# Designing a minibinder against ParE

The target is the plasmid stabilization system protein ParE from Flavobacterium.

Target sequence: MNVVISDEALNYLDDLIEILYKKEYFGFIESAEIYVTDIYDFIFQNIKDFPSKKTPIPLNNFGSNYIFYNSNSRTTWYIFFEQKGSNYLITNILNNHCEEAKWL

Starting binder: MEKIYKVLEKYGEEAIENFEEVIKRAEGRKTISFARVRFAFRTLVNFEGKLGLNEEELEKMLKELREAIREYLKEQQ

In silico complex, binder last:
Amino acid sequence: MNVVISDEALNYLDDLIEILYKKEYFGFIESAEIYVTDIYDFIFQNIKDFPSKKTPIPLNNFGSNYIFYNSNSRTTWYIFFEQKGSNYLITNILNNHCEEAKWL
Amino acid sequence: MEKIYKVLEKYGEEAIENFEEVIKRAEGRKTISFARVRFAFRTLVNFEGKLGLNEEELEKMLKELREAIREYLKEQQ
Repeated sequence: MNVVISDEALNYLDDLIEILYKKEYFGFIESAEIYVTDIYDFIFQNIKDFPSKKTPIPLNNFGSNYIFYNSNSRTTWYIFFEQKGSNYLITNILNNHCEEAKWL
Repeated sequence: MEKIYKVLEKYGEEAIENFEEVIKRAEGRKTISFARVRFAFRTLVNFEGKLGLNEEELEKMLKELREAIREYLKEQQ
């Protein structure tokens, strides 16, 4: 079994740390890092066993399947992936505040 | 980067190679994400069964790496 995160998704998560800090969602960069680390930890712990959903056709290019992570009462993270046997490729990540999430 | 490699060399060539793969994939970015490094090492130890570390030993290694990375990034400013 192997879990690989695409460069696109990795770069998004790097950018997210800076965005959350610079937009003052967190007073310390370490707090933003911990928040993003929790997203990584969710993927690590759940990608194998969490019941995945089929990606709706309008978002088909993000990945064939997704799981979701409720980080708090207002924010849900959607983690898109492809699966081939026991190998998982994380292809895209977004939250419920973007327009594409209307299909989720 | 000398302090980061001092941590890694305690754990052997596979730790060094794993870190270098993280850096290589982030080549176009001018920073090192500890979150990426942490995920890569948890994968190496728990999914690939490398390094022979239990969870306590892995977390100790990751704390040392976090501090070494933080120091490196401060020097880059």

All structures and changes in binding described here are computed predictions, untested by measurement.

## Step 1: S to T at position 33

Problem: What does an extra methyl group do at this binder loop position?

Solution: Predicted binding is about the same, so the start remains the running best. T33 keeps serine's hydrogen bond to target D14 and adds packing against D14 and I17. Binder R42, however, loses its salt bridge to target D41, which may offset the added contact.

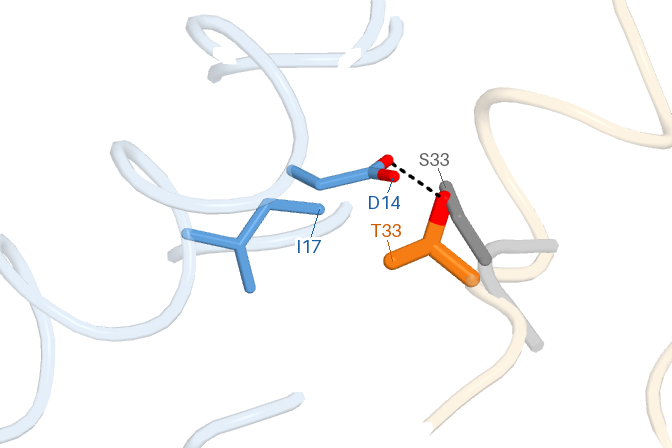
S to T at position 33, with the old side chain gray, the new one orange, and target D14 and I17 blue. In every panel, a dashed line is a polar contact in that particular model; the text counts only contacts that most of the models share.

## Step 2: E to K at position 27

Problem: What follows from reversing a negative charge in the binder's loop?

Solution: The predicted gain is large, and K27 is carried forward. Neither side chain holds a lasting contact with the target, but the backbone of binder F34 gains a hydrogen bond to target E33, and binder T43 now rests against target F44. The site is rich in acidic residues, so a more positive binder may be favored even at a distance.

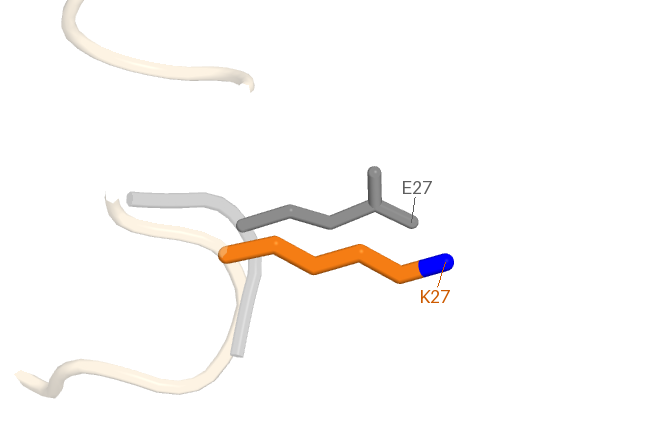
E to K at position 27, with no target residue near enough to draw.

## Step 3: R to W at position 38

Problem: How does tryptophan compare with arginine here in the binder's third helix?

Solution: By the model, the variant is far less likely to bind, and R38 stays. Arginine lies against target T37 and forms a salt bridge with D41. Tryptophan cannot pair charges, a plausible cause, though the variant's placement is too uncertain to read new contacts.

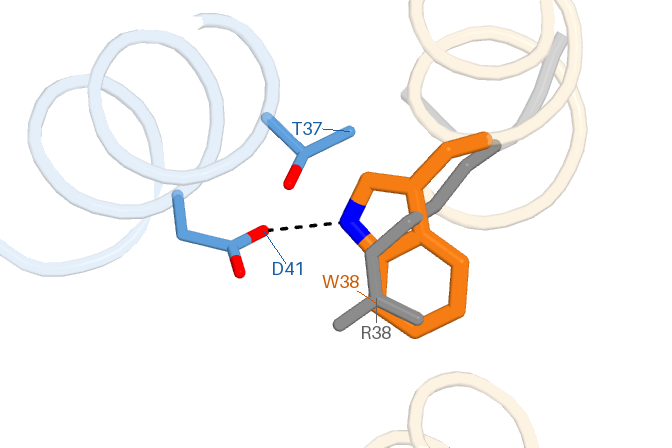
R to W at position 38, with target T37 and D41.

## Step 4: E to H at position 48

Problem: What happens when histidine replaces an acid farther along that helix?

Solution: The modelled interaction gets much weaker, so E48 is retained. Glutamate only grazes target N2, and the histidine variant has no reliable bound arrangement. The contacts do not explain this result.

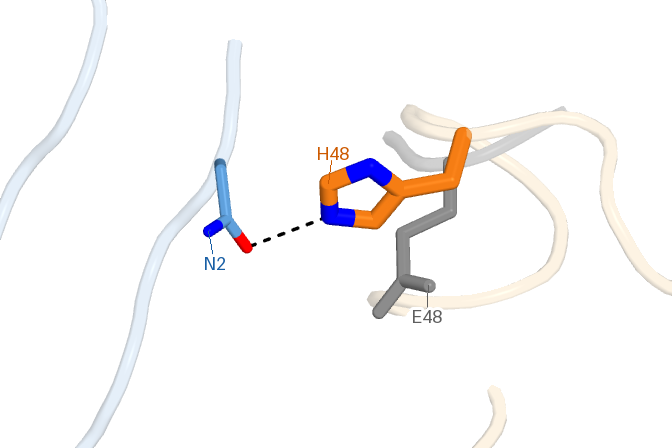
E to H at position 48, with target N2.

## Step 5: R to F at position 36

Problem: What does an aromatic ring do at this third-helix position?

Solution: It brings a large predicted loss and is dropped. Binder R36 touches target L10, hydrogen-bonds to N11 and forms a salt bridge with D14. The variant cannot be placed with confidence, but phenylalanine can make neither polar interaction, which probably matters.

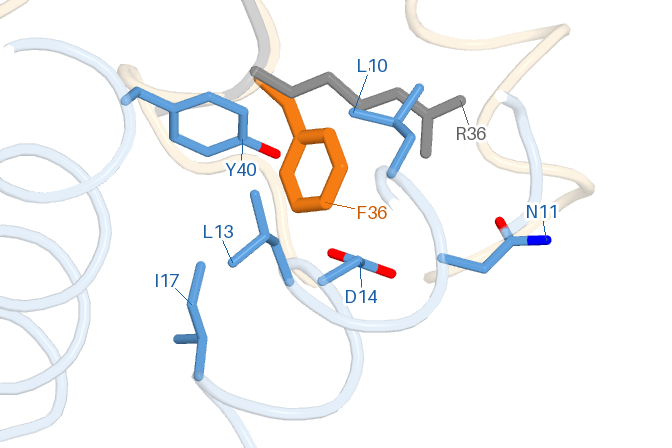
R to F at position 36, with target residues including L10, N11 and D14.

## Step 6: R to W at position 42

Problem: How does the third helix respond to trading charge for bulk here?

Solution: The variant is predicted to bind far more weakly, and R42 stays. Both side chains meet target F44, but only arginine pairs with D41. Packing also disappears between binder F39 and target I43, and between binder T43 and target F44, suggesting that the ring disturbs its neighbors too.

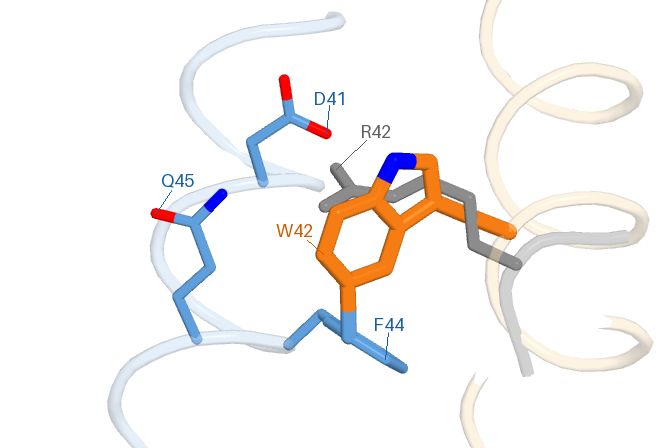
R to W at position 42, with target D41, F44 and Q45.

## Step 7: A to P at position 35

Problem: What does proline do near the start of the third helix?

Solution: The design is predicted to bind more tightly and becomes the running best. P35 keeps alanine's contacts with target T37 and Y40 and adds I17 and E33. This broader packing appears to outweigh the lost hydrogen bond from the binder's F34 backbone to target E33. Proline is often tolerated in a helix's first turn.

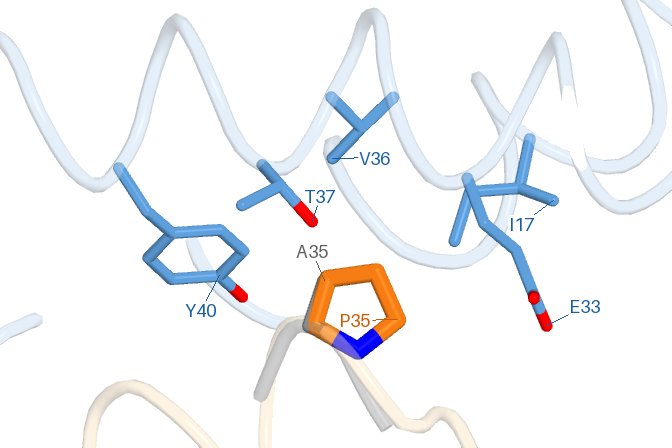
A to P at position 35, with target I17, E33, V36, T37 and Y40.

## Step 8: S to Y at position 33

Problem: How does a larger hydroxyl-bearing side chain fare in the loop?

Solution: The modelled interaction is essentially unchanged, and S33 remains. Tyrosine lies against target D14, I17 and E18, and hydrogen-bonds to E18 instead of D14. Binder R29 shifts its packing from target D14 to N11. These exchanges may cancel out.

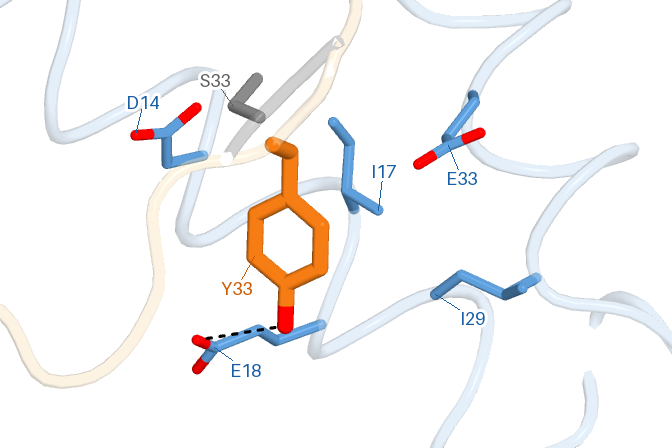
S to Y at position 33, with target residues including D14, I17 and E18.

## Step 9: R to N at position 29

Problem: What happens when a neutral amide replaces this loop arginine?

Solution: The result is a predicted loss, so R29 is kept. Arginine packs against target D14 and forms salt bridges with D14 and D15. Asparagine makes no persistent contact, probably lacking both the reach and the charge.

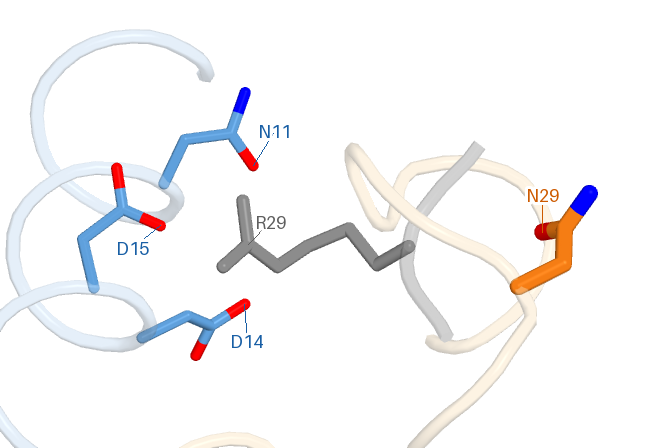
R to N at position 29, with target N11, D14 and D15.

## Step 10: T to R at position 43

Problem: What does another arginine in the third helix do?

Solution: Predicted binding holds level, and the running best keeps T43. Threonine lightly brushes target V3 and F44, whereas arginine hydrogen-bonds to target N2 and the backbone of V3. Those bonds may only repay the cost of displacing water.

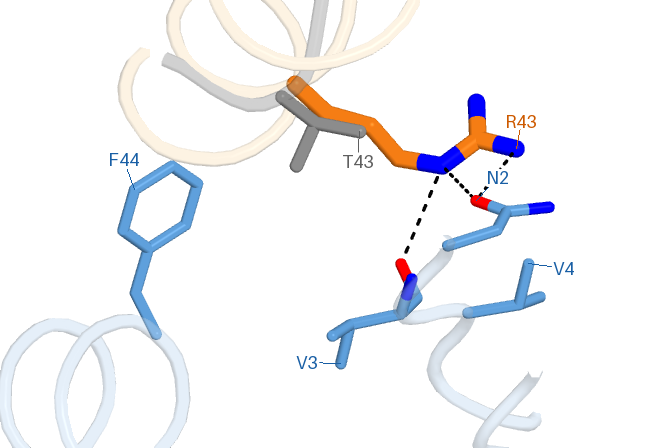
T to R at position 43, with target N2, V3, V4 and F44.

## Step 11: T to H at position 31

Problem: How does histidine compare with threonine in the loop?

Solution: By the model, binding is about as likely as before, so T31 stays. Threonine skims target E18, and histidine skims target I29 and E33. Neither seems engaged enough to matter.

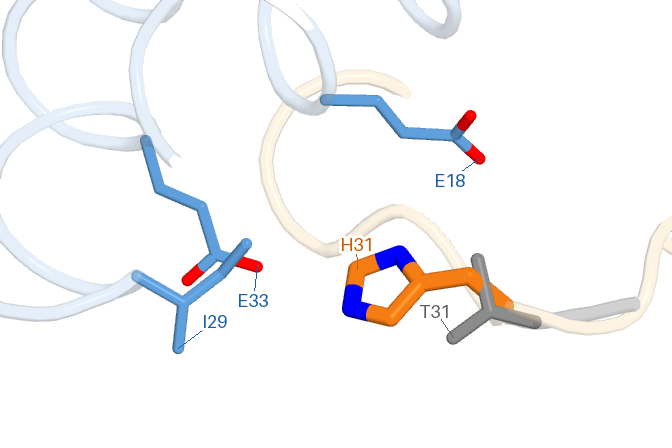
T to H at position 31, with target E18, I29 and E33.

## Step 12: R to A at position 29

Problem: What follows from trimming this loop side chain to a methyl group?

Solution: The modelled interaction gets weaker, and the mutation is set aside. Alanine gives up the salt bridges to target D14 and D15 with no stable contact in return. As with asparagine, this points to the value of a long, positive side chain.

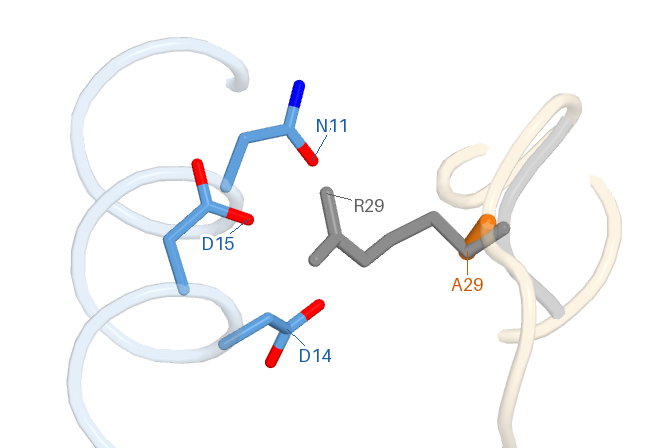
R to A at position 29, with target N11, D14 and D15.

## Step 13: N to D at position 46

Problem: What happens when this third-helix amide becomes an acid?

Solution: Little change in binding is predicted, and the running best stands. The two similarly shaped residues both sit against target F44, suggesting that this contact depends little on charge.

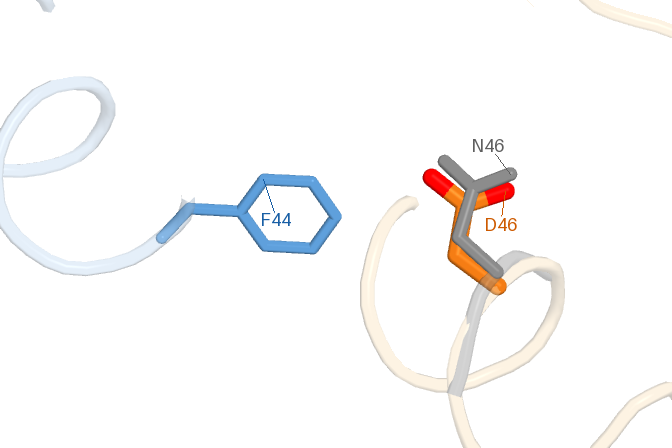
N to D at position 46, with target F44.

## Step 14: R to N at position 29 and F to K at position 47

Problem: How do a loop amide and a third-helix lysine fare together?

Solution: The variant is predicted to bind more weakly, and neither mutation is kept. Binder N29 again lacks the salt bridges to target D14 and D15. Binder K47 retains phenylalanine's contacts with target M1 and F44 but loses V3. Since the mutation at 29 is a predicted loss alone, lysine's share is unclear.

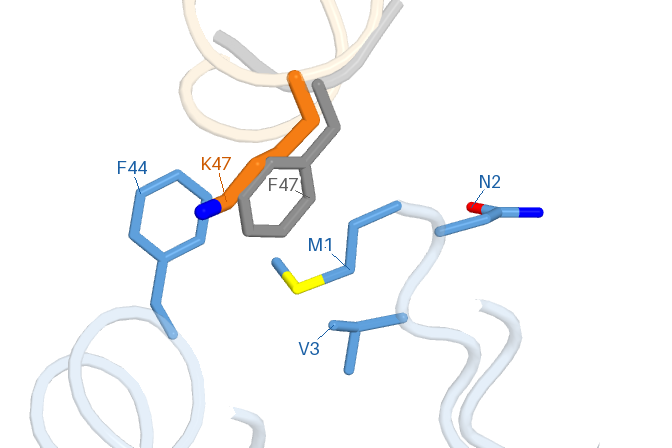
F to K at position 47, with target M1, N2, V3 and F44.

## Step 15: N to I at position 46 and L to N at position 73

Problem: What comes of making the third helix more hydrophobic and the fourth more polar?

Solution: The pair gives a predicted gain, and both enter the running best. Binder I46 meets target F44, as asparagine does, while neither residue at 73 steadily touches the target. Binder R29 adds a salt bridge to target E18, and binder F39 reaches target V3. Isoleucine may suit the aromatic surface better, but neither mutation is tested alone.

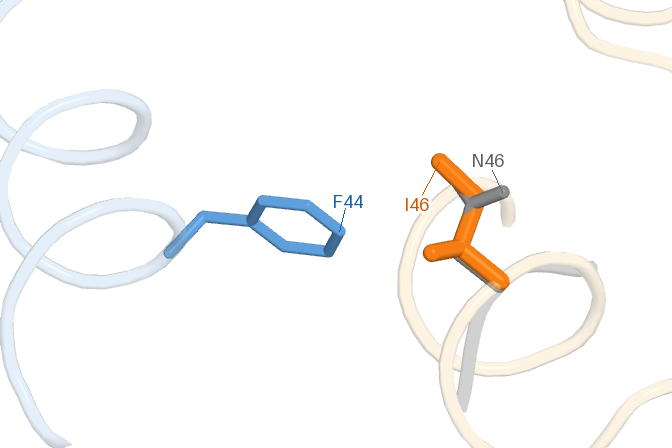
N to I at position 46, with target F44.

## Step 16: R to E at position 42 and F to R at position 47

Problem: What happens when the third helix has one charge reversed and another added?

Solution: The variant is less likely to bind, by the model, and is discarded. Binder E42 still touches target F44 but puts a like charge beside D41 where there was a salt bridge. Binder R47 keeps target M1 and F44 and hydrogen-bonds to the F44 backbone, but loses V3. The contacts that binder R29 and F39 gain in step 15 also vanish. Repulsion is a plausible cause, though the two mutations cannot be separated.

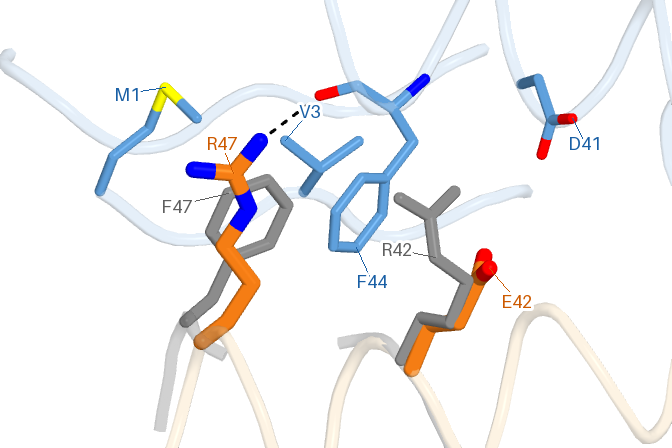
R to E at position 42 and F to R at position 47, with target M1, V3, D41 and F44.

## The final design

The overall best comes from step 15 and is predicted to bind far more tightly than the start, with a confidently modelled interface. It carries E to K at position 27, A to P at position 35, N to I at position 46 and L to N at position 73.

Final binder: MEKIYKVLEKYGEEAIENFEEVIKRAKGRKTISFPRVRFAFRTLVIFEGKLGLNEEELEKMLKELREAIREYNKEQQ

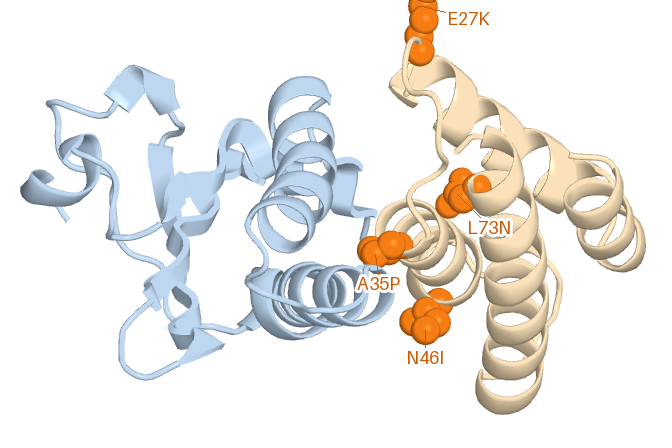
The final complex, with the target pale blue, the binder pale orange and side chains that differ from the start as orange spheres.

## What ParE wants from a binder

The predictions favor long, positive side chains facing the target's acids. Binder R25 pairs with target D7, R29 with target D14, D15 and E18, R36 with target D14, and R38 and R42 with target D41. Lysine is strongly favored over glutamate at binder position 27, even without steady contact.

They also favor a nonpolar patch, with compact binder P35 against target I17, T37 and Y40, and aromatic binder F39 and F47 joining T43 and I46 around target F44. Support for I46 comes only in combination with binder N73.

The modelled results argue against aromatic replacements at binder positions 36, 38 and 42, short neutral residues at 29, histidine at 48, and probably an acid facing target D41. Extra contacts alone, as tried at binder positions 33 and 43, bring no clear predicted gain.